The target is adenosylcobinamide kinase from Deferribacter, an enzyme of vitamin B12 biosynthesis, and the sequence here may be just one domain of it. The site combines beta strands with neighbouring helices and loops, and the binder is a nanobody. All structures and binding outcomes below are computed predictions, and none comes from an assay.

Target sequence: MVTLITGGIKSGKTDFASKLALKYTNRAYLATAEPIDEEMVKRINKHKAERGNLFHTLEEPIDIHKALKNSSVFEVILIDCMTTWLANLFHYKKDIEEYTTYLLQTISSLNFDIIIITNEVGFGVIPLDSMTRKYVDTLGILNQKIAALADKCFLLVAGIPIKIK

Starting nanobody: QVQLQESGGGLVQAGGSLRLSCAASGSISGIYYAGWYRQAPGKEREFVAAIDWDGSTNYADSVKGRFTISRDNAKNTVYLQMNSLKPEDTAVYYCAVNPRPFGFDFYWGQGTQVTVSS

Residues are numbered sequentially along each chain, without an antibody numbering scheme. Mutations are always in the binder, and each variant is compared with the reference, the best design so far.

We begin with Asp52 to Glu in CDR2 and Phe104 to Arg in CDR3. Asp52 hydrogen-bonds to target His56, while Phe104 packs against target Glu60, Lys66, Ala67 and Asn70. With both mutations in place, predicted binding falls sharply. No reliable pose emerges. Arginine may sit badly beside Lys66, or the longer glutamate may overshoot His56, but the pair cannot be separated.

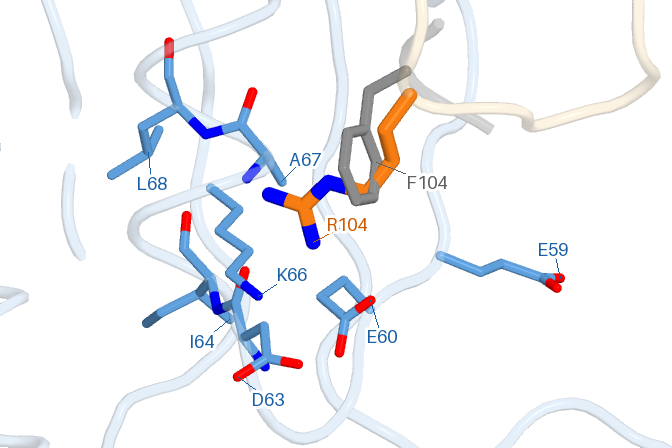
Phe104 to Arg, overlaid on the earlier pose near target Glu60, Lys66 and Ala67, with the old side chain gray, the new one orange and target residues blue. Only one of the repeated predictions is pictured each time, with dashes for its possible hydrogen bonds; the text counts only contacts that most of the models share.

Tyr32 to Thr in CDR1 comes with Pro101 to Val in CDR3. Both original residues rest against target Met40. Given these mutations, modelled binding drops steeply, and the binder cannot be placed with confidence. Losing tyrosine's broad ring or proline's hold on the loop's shape could be responsible.

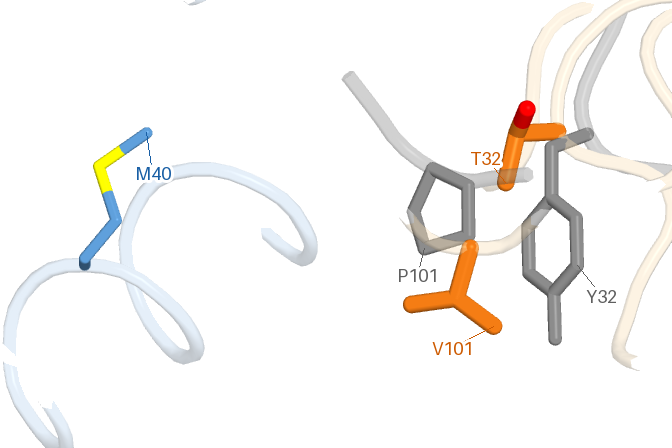
Tyr32 to Thr and Pro101 to Val beside target Met40.

Next come Ser56 to Thr in CDR2 and Phe106 to Trp in CDR3. Ser56 touches target Asn53, and Phe106 lies against target Ser71, Val73 and Phe74. The binder is predicted to hold the target far less firmly, and its position is uncertain. Either larger side chain may crowd its neighbours.

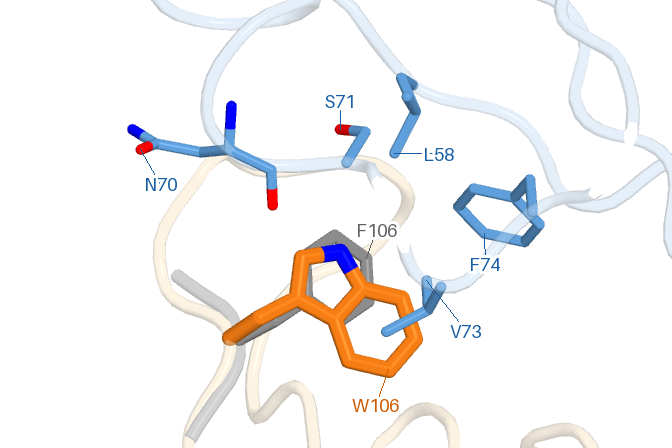
Phe106 to Trp, overlaid on the earlier pose near target Ser71, Val73 and Phe74.

One variant combines Asp54 to Asn, Pro101 to Asn, Phe102 to Leu and Gly103 to Val. On the target, Asp54 forms a salt bridge with Lys48, Pro101 meets Met40, and Gly103 grazes Leu58. Phe102 packs against target Arg43, Ile44, His47, Thr57 and Glu59, and shares a backbone hydrogen bond with Glu59. The prediction is a large regression from the reference, with no dependable pose. Replacing three consecutive CDR3 residues may disturb that backbone pairing, though the lost charge could also matter.

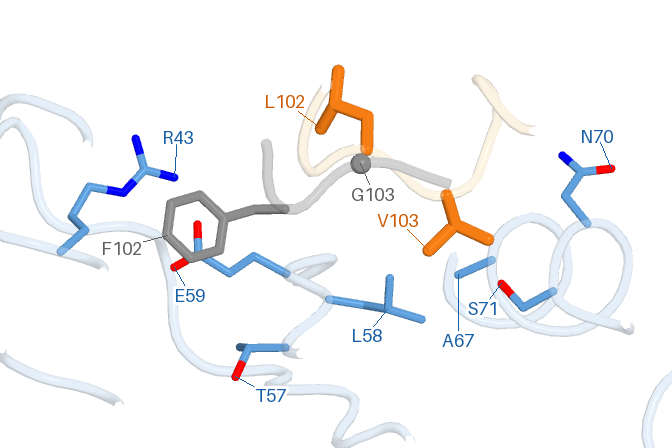
Phe102 to Leu and Gly103 to Val, overlaid on the earlier pose near target Thr57, Leu58 and Glu59.

Phe106 to Ala alters only the residue covering target Ser71, Val73 and Phe74. The result is a much looser predicted binder, with no settled placement. A methyl group probably leaves this largely hydrophobic patch uncovered.

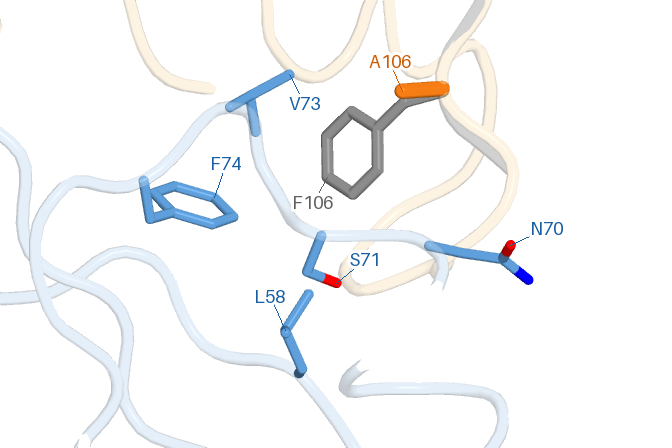
Phe106 to Ala, overlaid on the earlier pose near target Ser71, Val73 and Phe74.

Asp52 to Tyr and Trp53 to Phe change the residues that bond to target His56 and pack against target Ile44, respectively. Set against the reference, this variant is a stronger binder in the prediction and becomes the new reference. Tyr52 hydrogen-bonds to target Asn26 and the Arg27 backbone, and lies against target Leu54, Phe55 and His56. Phe53 makes a backbone hydrogen bond to target His56, and Phe106 picks up target Asn70, although Asp54 loses its salt bridge. Tyrosine's combination of ring and hydroxyl plausibly suits this mixed surface, but the two mutations share the credit.

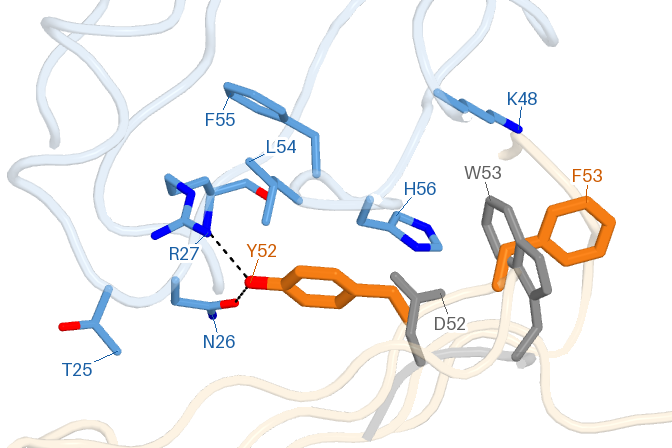
Asp52 to Tyr and Trp53 to Phe near target Asn26, Arg27, Leu54, Phe55 and His56.

Now Tyr32 to Phe, Phe102 to Met, Phe104 to Val and Phe106 to Tyr arrive together. Tyr32 skims target His56, Phe102 meets target Thr57 and Glu59, and Phe104 and Phe106 cover the target surface from Glu60 to Phe74. With these in place, computed binding falls a long way and no trustworthy pose is found. Removing two CDR3 rings at once is a plausible cause.

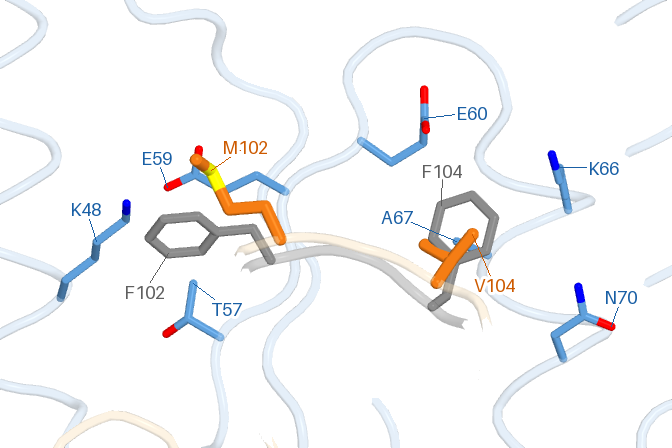
Phe102 to Met and Phe104 to Val near target Thr57, Glu59, Glu60 and Lys66.

Tyr33 to Ser changes a CDR1 residue that hydrogen-bonds to target Asn26 and packs against target His56, Val73 and Phe74. Predicted binding drops heavily, leaving the binder's position unresolved. Serine keeps a hydroxyl but probably lacks both the reach for Asn26 and the surface for packing.

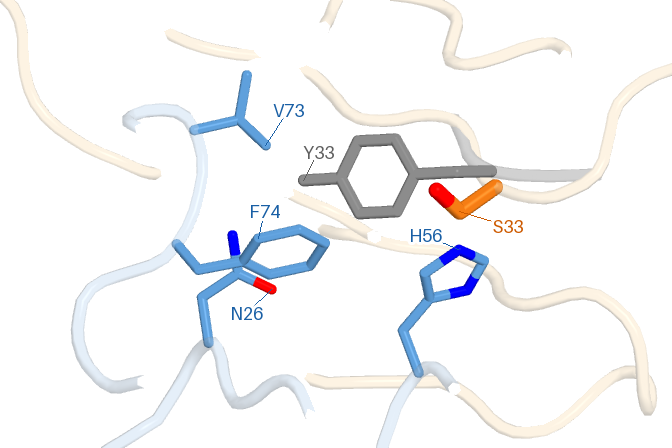
Tyr33 to Ser, overlaid on the earlier pose near target Asn26, His56, Val73 and Phe74.

Phe106 to Leu replaces the ring lying against target Asn70, Ser71, Val73 and Phe74. The binder is expected to hold on far less firmly, and it finds no convincing pose. Together with the alanine result, this suggests that hydrophobicity alone is insufficient and that the ring's size and flat shape matter.

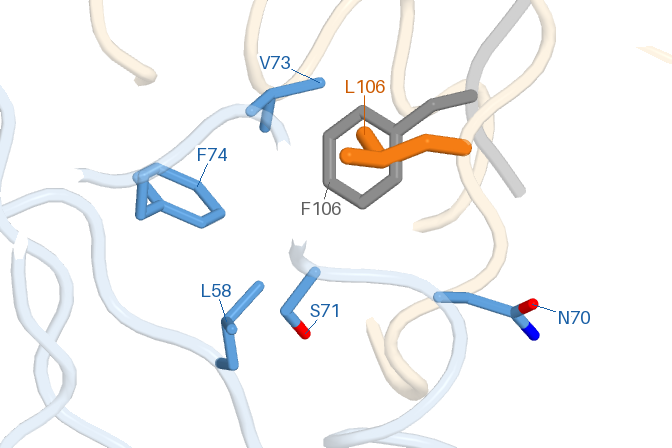
Phe106 to Leu near target Asn70, Ser71, Val73 and Phe74.

Asn58 to Val changes a CDR2 residue that touches target Thr25 and hydrogen-bonds to its backbone. The prediction is an improvement on the reference, and the mutation is carried forward. Val58 keeps the packing without the hydrogen bond, while Asp54 regains its salt bridge to target Lys48. Valine may fit threonine's methyl group well or steady the binder's strand, and it costs less to strip of water than an amide does.

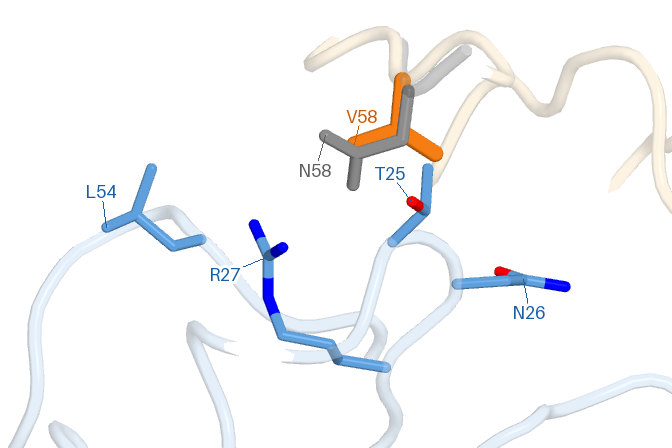
Asn58 to Val near target Thr25, Asn26 and Arg27.

The next variant carries Ser56 to Gly, Tyr59 to Phe, Asn98 to Ser and Phe104 to Tyr. Ser56 and Asn98 have no steady target contact, Tyr59 brushes target Thr25, and Phe104 rests on target Glu60, Lys66, Ala67 and Asn70. The result is a tighter predicted binder, and all four mutations enter the reference. Tyr104 keeps that packing and adds a hydrogen bond to Glu60, while the other three make little or no contact. Asp54 gains target Asn53, Tyr32 and Phe53 leave target Met40, and Phe53 also leaves target Ile44. A hydroxyl meeting a carboxylate is an attractive explanation, though it is not isolated here.

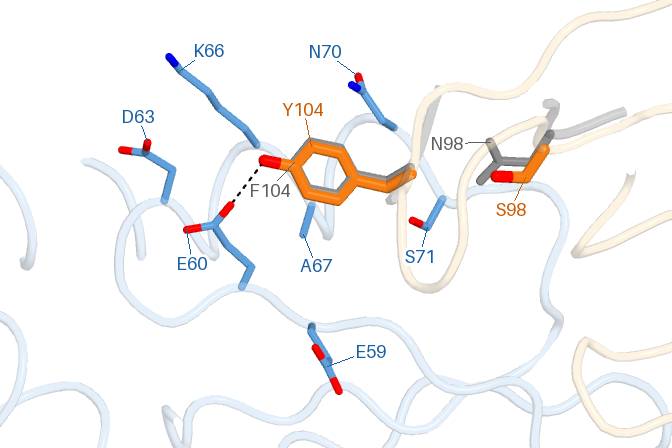
Phe104 to Tyr and Asn98 to Ser, with target Glu60, Lys66, Ala67 and Asn70.

Ala96 to Gly and Phe102 to Ala are both in CDR3. Ala96 only grazes target Val73, whereas Phe102 lies along target Thr57, Leu58 and Glu59 with its backbone bond to Glu59. Against the reference, this variant is predicted to be a much weaker binder, lacking a reliable pose. Alanine could still make the backbone bond, so lost ring packing is a likely cause, though glycine may also loosen the loop's base.

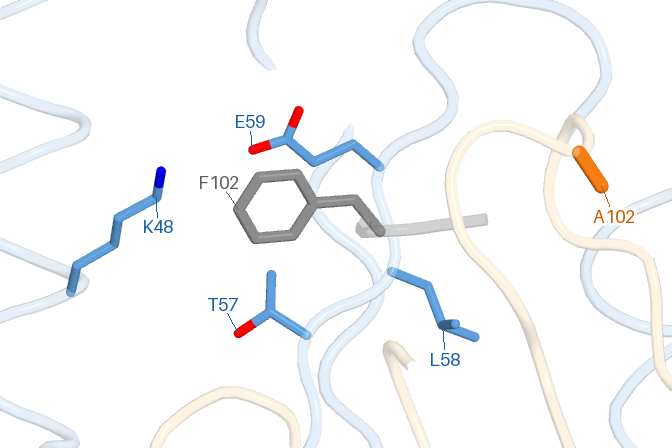
Phe102 to Ala, overlaid on the earlier pose near target Thr57, Leu58 and Glu59.

Gly56 to Asp changes a residue in faint contact with target Asn53. With it in place, predicted binding plunges and the pose becomes uncertain. So slight a contact does not explain the result. The CDR2 turn may need a very small residue, or may resist another negative charge near binder Asp54.

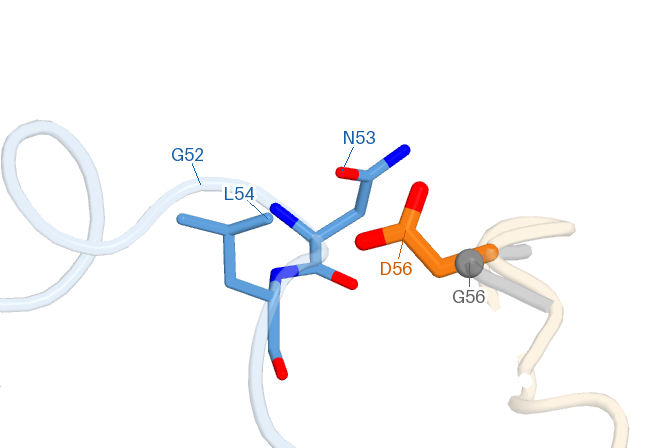
Gly56 to Asp, overlaid on the earlier pose near target Gly52, Asn53 and Leu54.

Tyr52 to Ser is paired with Tyr104 to Phe. Tyr52 bonds to target Asn26 and Arg27 and covers target Leu54 to His56, while Tyr104 bonds to target Glu60. Computed binding drops sharply, with no secure placement. Because earlier references accommodate Phe104, suspicion falls more on Ser52, though both mutations may contribute.

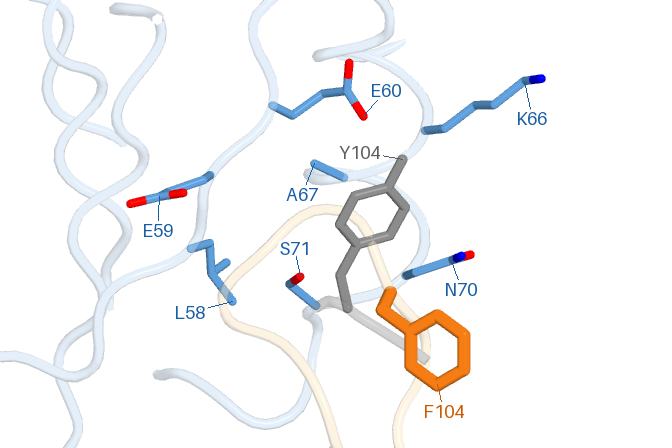
Tyr104 to Phe, overlaid on the earlier pose near target Glu60, Lys66 and Ala67.

Another variant combines Tyr33 to Leu, Phe53 to Leu, Gly56 to Arg and Phe59 to Leu. On the target, Tyr33 engages Asn26, His56, Val73 and Phe74, Phe53 bonds to His56, and Gly56 and Phe59 brush Asn53 and Thr25, respectively. The binder is predicted to hold far less firmly. Leu33 retains only His56 and Phe74, Leu53 loses steady contact, and the unchanged Tyr52 lets go of Asn26, Arg27 and Leu54. Arg56 bonds to the target's Asn53 backbone and a few contacts appear elsewhere, but these apparently cannot offset the broken network around Asn26.

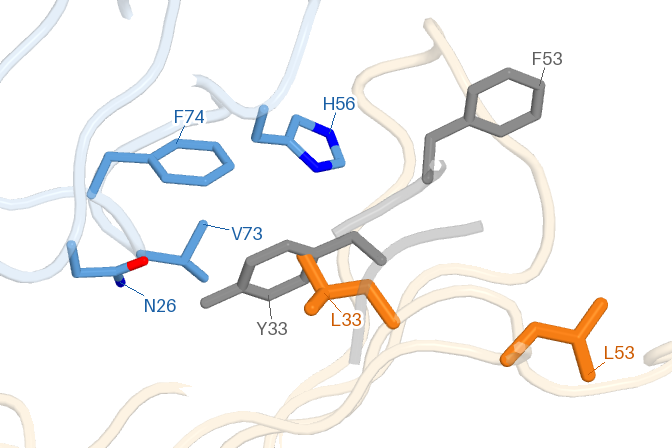
Tyr33 to Leu and Phe53 to Leu near target Asn26, His56, Val73 and Phe74.

The best design overall is therefore the reference carrying Tyr52, Phe53, Gly56, Val58, Phe59, Ser98 and Tyr104. It is predicted to bind far better than the starting nanobody, and its interface is modelled with confidence.

Final nanobody: QVQLQESGGGLVQAGGSLRLSCAASGSISGIYYAGWYRQAPGKEREFVAAIYFDGGTVFADSVKGRFTISRDNAKNTVYLQMNSLKPEDTAVYYCAVSPRPFGYDFYWGQGTQVTVSS

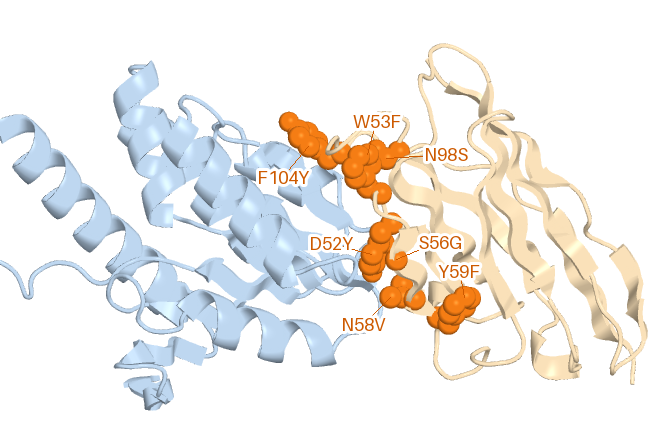
The whole final complex, with the target pale blue, the binder pale orange and side chains that differ from the start as orange spheres.

For this target, the predictions favor aromatic side chains, with hydroxyls where a polar partner is within reach. Binder Tyr33, Tyr52 and framework Tyr37 converge on target Asn26, while Val58 and framework Phe47 cover target Thr25. Phe53 and Phe102 use their backbones to bond to His56 and Glu59 on the target strand, with the Phe102 ring packed alongside. Tyr104 pairs a bond to target Glu60 with packing on the helix. Phe106 covers target Val73 and Phe74, helped at Val73 by framework Trp108.

The clearest things to avoid, each tested alone, are serine at binder position 33, alanine or leucine at 106, and aspartate at 56. Evidence from combined mutations also argues, less firmly, against removing the rings at 52, 102 and 104. The salt bridge to target Lys48 appears dispensable, since the best design does without it.